The target was a TusE/DsrC/DsvC family sulfur relay protein from Pseudomonadota.

Target sequence: MSEARATADTLLIEGTEYRLDQGGYLLDSSCWTKGFAEAMAVKESLQLNPEHWQLIEFARNHYFRYDDTPAMRVLVKWTRKQFGNENGNSRYLYRLFPEGPGKQLSLLAGLPKPVSCI

Starting nanobody, numbered sequentially along the chain: QVQLVESGGGSVQAGGSLRLSCAASGKGFRSMWIGWFRQAPGKEREGVAALSWITGRTYYADSVKGRFTVSLDNAKNTVYLQMNSLKPEDTALYYCAAAWSPDGGELNPSEYDYWGQGTQVTVSA

Predicted structure:
């Protein structure tokens, strides 16, 4: 990612400016707040429930621990463990994130664009 | 880059109460887990309680369940440890600590990256 291609839109929330890349992803993941996630949810037409927040936490923890956003397989495995076998599948994740679990989760969690935007 | 400052320690008789505070500052602390740890003389540091800043999920050591409560004040950037029904065995130096990803080690000191200086709690019989 070049500095010239990092010219970005901004999201202003209660006096705090958040810089986004051209795809709308937060440029500096360590500046993320819950307020950022809530504002992004409005932009994504999502109503965040407890399952969304747990997945956001998981994705952020995964990113800072492994320096990588969680792949779809990783999300499904974790969801099965946390929410039960009946919800351990991509269909459940698409119900939570209709425009694509990887894409929308990274947008909400303030993480880089995932390798596979689904 | 994260700074943590504990306060609220002191001396109290058994059965009493204290509230510890952990004031957080720096970059990114609102995305972290905050844990409370304690170390009595001659003992290893042990986990007491932990709280996710993001989800509000909490974990407690069995020895403090029902007596201690961890909570968060976002406006003050502070995590509290309310300690009720204190016992002499709760006497220790109490630390707050922060971690990005404790993942199953929420009460394990080795998972925590940033540490405060500690505040002394003394419970007399």

All structures and binding outcomes here were computed, with no experimental measurements behind them.

Summary for I54L: a predicted improvement over the starting nanobody. In CDR2, I54 had rested against target W32 and E57, with its backbone hydrogen-bonded to K34. Leucine lost that bond but touched target K34, W53 and I56 as well as W32 and E57, perhaps because it branches farther from the backbone. The pose also shifted. Binder K27 lost a salt bridge to target D28, while binder S31 left target W32 and traded its hydrogen bond with R60 for bonds with N61. The gain could therefore have come from the rearrangement as well as the side chain. This mutant became the working design.

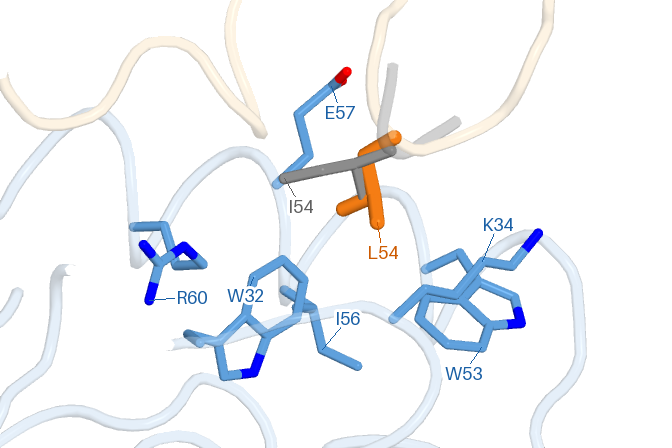
I54L beside target W32, K34, W53, I56, E57 and R60, with the old side chain gray, the new one orange and target residues blue. Each close-up shows one of several predicted models, with close polar atoms joined by dashes; some don't hold up in repeat predictions, and the text doesn't count them.

Once S101W/P102F was introduced, the predicted interaction strengthened. In CDR3, S101 had only grazed target F58 and N61, and P102 had made no lasting contact. W101 lay against the helical target residues N61, F64 and R65, where a broad indole could plausibly cover both an aromatic ring and the aliphatic part of arginine. F102 hydrogen-bonded to N61 through its backbone. The pose moved again: binder W33 took up a hydrogen bond to target N61 as S31 lost its own, S31 returned to target W32, and K27 met target C31. This mutant could not separate the two mutations, and both were carried forward.

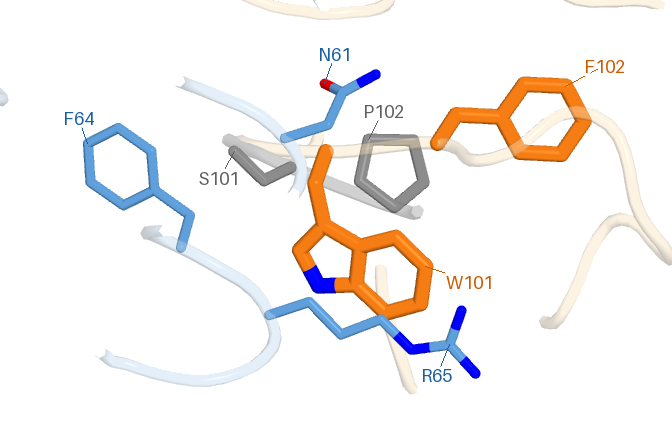
S101W/P102F near target N61, F64 and R65, with the old binder laid onto the new pose.

In comparison to the working design, the binder carrying W33Y/L54M showed a large loss of predicted affinity. W33, in CDR1, had leaned on target E57 and hydrogen-bonded to N61, while L54 had touched target W32, K34, W53 and E57. The mutant could not be placed reliably, so there were no new contacts to inspect. Tyrosine moves the hydrogen-bond donor and methionine is more flexible than leucine, but the loss could not be pinned on either. Neither was kept.

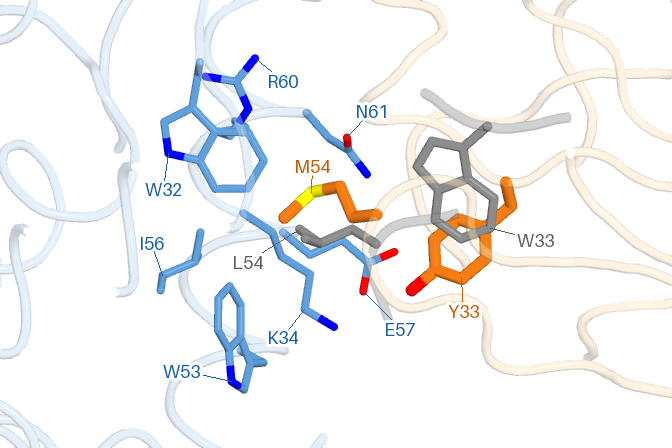
W33Y/L54M with target W32, K34, W53, I56, E57, R60 and N61.

What T55Y/R57L did to predicted binding was weaken it severely. Both CDR2 residues had engaged target E57, T55 through a hydrogen bond and close contact, and R57 through a salt bridge. Binder R57 had also hydrogen-bonded to target Q54. No trustworthy pose emerged for the mutant. Replacing a small hydroxyl-bearing residue with a bulky ring, while also removing the positive charge, may have left the target's carboxylate poorly accommodated. The pair was discarded.

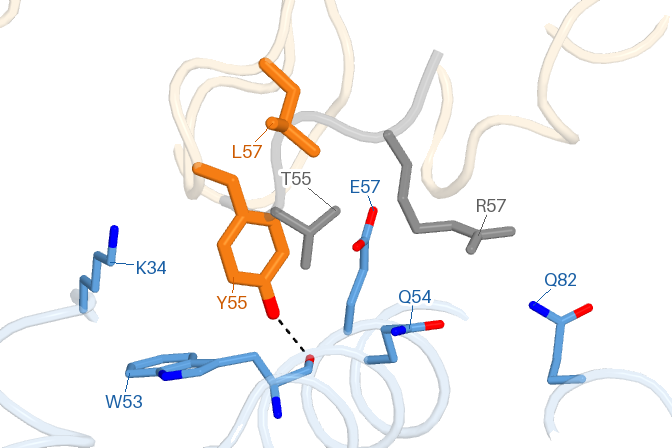
T55Y/R57L near target K34, W53, Q54, E57 and Q82.

All told, the L54I mutant was predicted to bind more weakly. Restoring isoleucine recovered the backbone hydrogen bond to target K34 and retained contact with W32 and E57, but gave up the packing against K34 and W53. Elsewhere, binder W33 lost its bond to target N61, S31 exchanged contact with W32 for a bond to R60, K27 moved from C31 to S30, and T55 met Q54. With so much changing, the cost could not be assigned to a single contact. The working design kept L54.

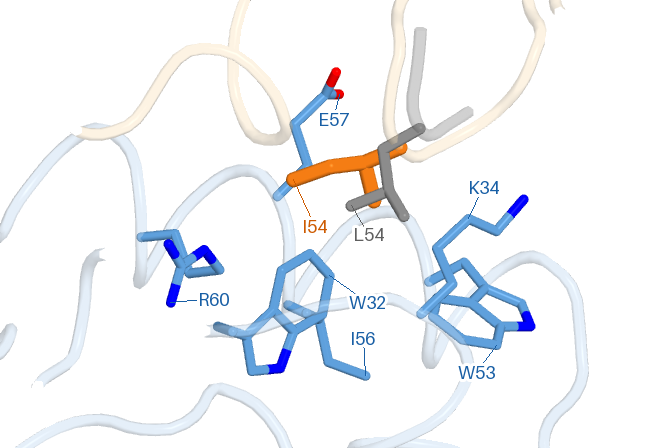
L54I among target W32, K34, W53, I56, E57 and R60.

Summary for L107I: a gain in predicted binding. Neither leucine nor isoleucine at this CDR3 position made sustained contact with the target, and the only interface change was that binder K27 left target C31. The contacts did not explain the result, although a β-branched residue might have altered how the loop was supported. L107I joined the working design.

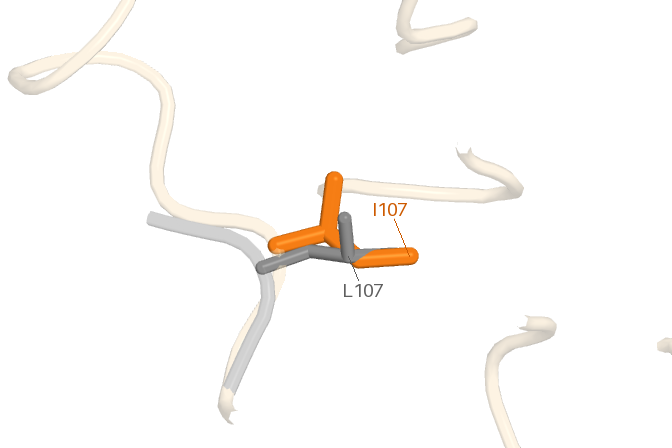
L107I, with no target residue close enough to be drawn.

Once W101Y was introduced, the modelled interaction weakened. Tyrosine touched the same target residues as tryptophan had, N61, F64 and R65. Its single ring offers less surface than an indole, so it may have covered that stretch of helix less completely. W101 stayed.

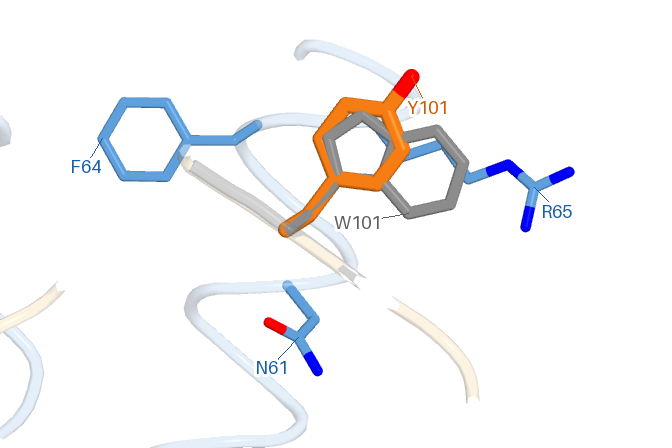
W101Y against target N61, F64 and R65.

In comparison to the working design, the binder carrying S52R showed a steep drop in predicted affinity. S52, in CDR2, had hydrogen-bonded to target E57, and with arginine there the complex could not be modelled with confidence. A positive charge might seem suited to a glutamate, but binder W33, T55 and R57 already surrounded this one, probably leaving little room for a long side chain. Serine was retained.

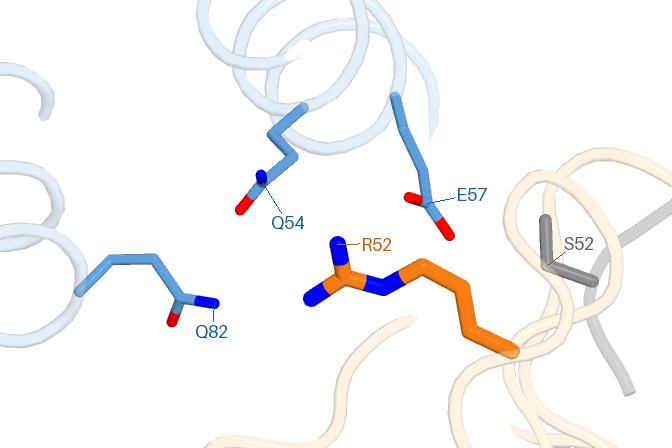
S52R near target Q54, E57 and Q82.

What W100Y did to computed binding was weaken it. W100, in CDR3, had spanned target S30 and F64, whereas tyrosine touched only F64. The smaller ring apparently could not stand in for the indole between these two helical positions, and the mutation was dropped.

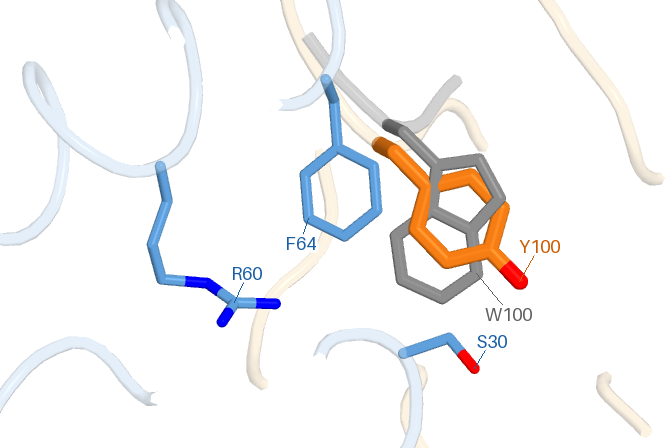
W100Y beside target S30, R60 and F64.

All told, the L54I mutant, now made in the design containing I107, was predicted to bind much more strongly. As before, isoleucine gave up packing against target K34 and W53, kept W32 and E57, and formed the backbone hydrogen bond to K34. This time binder T55 picked up the contact with W53, and binder W33 kept its bond to target N61. Those differences may have helped, although they did not reveal how L107I, the only sequence difference from the earlier attempt, could reverse the outcome. The preference at position 54 appeared to depend on the rest of the binder. I54 was carried forward.

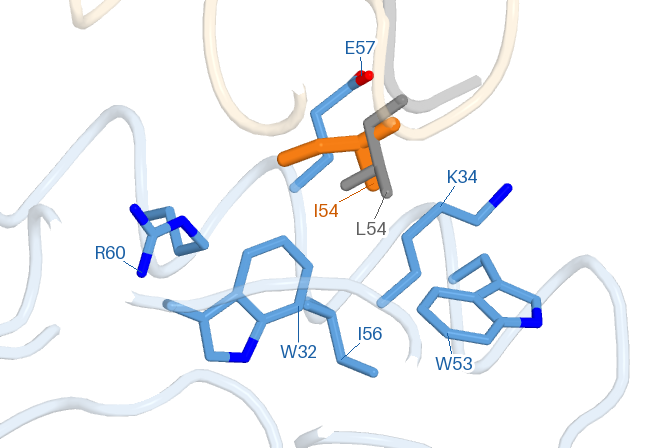
L54I in the I107 background, with target W32, K34, W53, I56, E57 and R60.

Summary for R57T: an essentially neutral change in predicted binding. Arginine had formed a salt bridge with target E57 and a hydrogen bond with Q54, while threonine merely brushed E57. Those bonds evidently added little net benefit, perhaps because they had to pay for desolvating and ordering a long, charged side chain. This cast suspicion on T55Y in the earlier T55Y/R57L mutant, though neither of those mutations was tested alone. The working design kept R57.

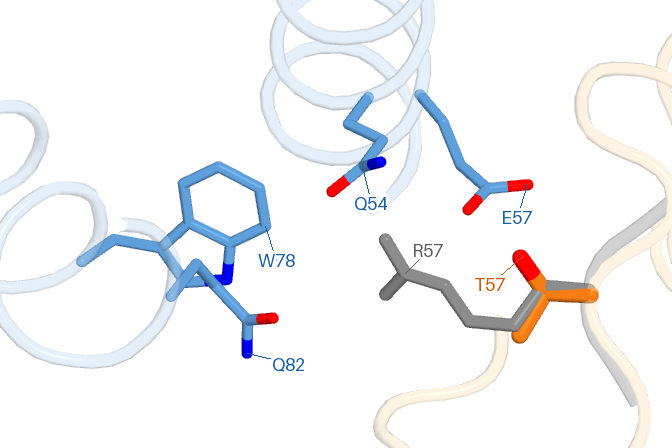
R57T near target Q54, E57, W78 and Q82.

Once S52D was introduced, the predicted interaction weakened drastically, and the binder had no dependable placement. Aspartate replaced the hydroxyl that had bonded to target E57 with a second carboxylate, which would be expected to repel it. Since arginine had also fared badly, the position seemed to need a small, neutral hydrogen-bond donor. S52 remained.

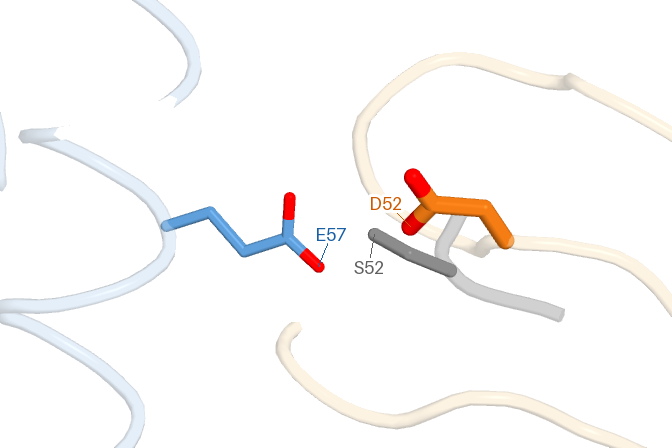
S52D next to target E57.

In comparison to the working design, the binder carrying W101S showed a loss of predicted affinity. Serine still touched target N61 but no longer reached F64 or R65, and a new salt bridge from binder E111 to R65 did not make up the difference. Because F102 was left in place, this mutant showed that W101 contributed in its own right. As with tyrosine, reduced coverage of the helix was a likely cause. Tryptophan was kept.

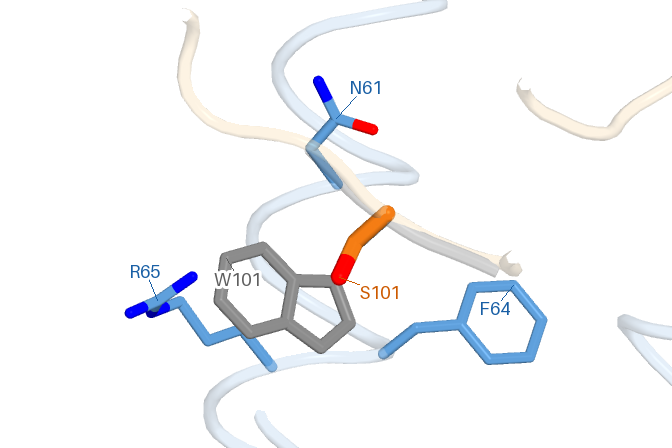
W101S with target N61, F64 and R65.

What W33N/I54S did to predicted binding was weaken it greatly. W33 had lain against target E57 and N61 and hydrogen-bonded to the latter. I54 had contacted target W32 and E57, with its backbone bonded to K34. The mutant's pose was too uncertain to interpret. Two smaller polar residues probably removed much of the nonpolar surface around E57, but their individual effects were unresolved. Both were rejected.

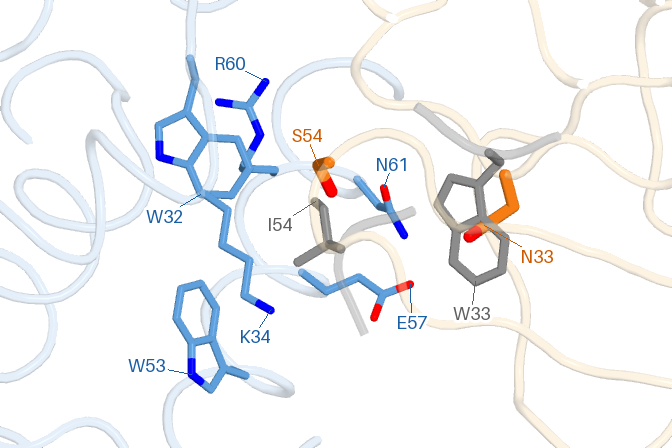
W33N/I54S among target W32, K34, W53, E57, R60 and N61.

All told, the W100F mutant was predicted to bind far more weakly. Phenylalanine touched target S30 and F64 just as tryptophan had, so the contacts did not account for the loss. It fared even worse than tyrosine, which had lost S30. The indole's size and polar NH may both have mattered, since tyrosine keeps a polar group and phenylalanine has none. W100 was retained.

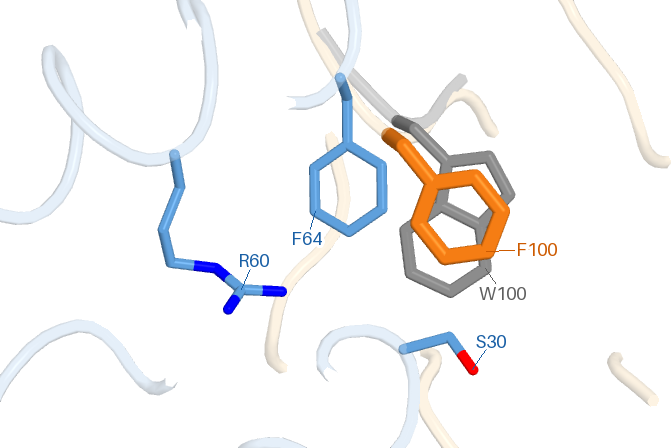
W100F beside target S30, R60 and F64.

The best design overall carried S101W/P102F/L107I, with position 54 back at its original isoleucine. It was predicted to bind far more strongly than the starting nanobody, and its interface was modelled with confidence.

Final sequence: QVQLVESGGGSVQAGGSLRLSCAASGKGFRSMWIGWFRQAPGKEREGVAALSWITGRTYYADSVKGRFTVSLDNAKNTVYLQMNSLKPEDTALYYCAAAWWFDGGEINPSEYDYWGQGTQVTVSA

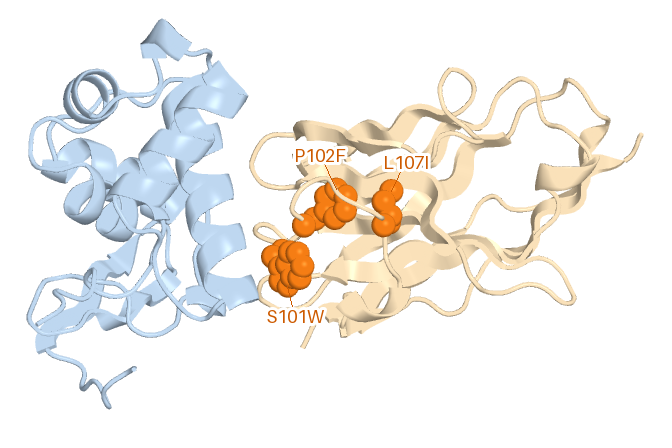
The whole final complex, with the target pale blue, the binder pale orange and side chains that differ from the start as orange spheres.

For this target, the predictions favored a binder gripping two neighboring parts of a mostly helical surface. Around target E57, they favored a small neutral donor at binder position 52, with no room apparent for arginine or tolerance for aspartate. Binder W33 and T55 also engaged E57, and replacing either fared badly, though only in double mutants. Position 54 suited a branched hydrophobic residue against target W32, with isoleucine preferred once I107 was present. The salt bridge from binder R57 appeared dispensable.

Around target N61, F64 and R65, the predictions favored tryptophan at both binder positions 100 and 101, with W100 also reaching target S30. Binder F102 supplied a backbone bond to N61, D103 a salt bridge to R65, and S31 a hydrogen bond to R60, although none was tested alone. The changes to avoid were smaller rings or side chains at 100 and 101, charge or bulk at 52, and combinations that stripped away the packing and hydrogen bonds around target E57.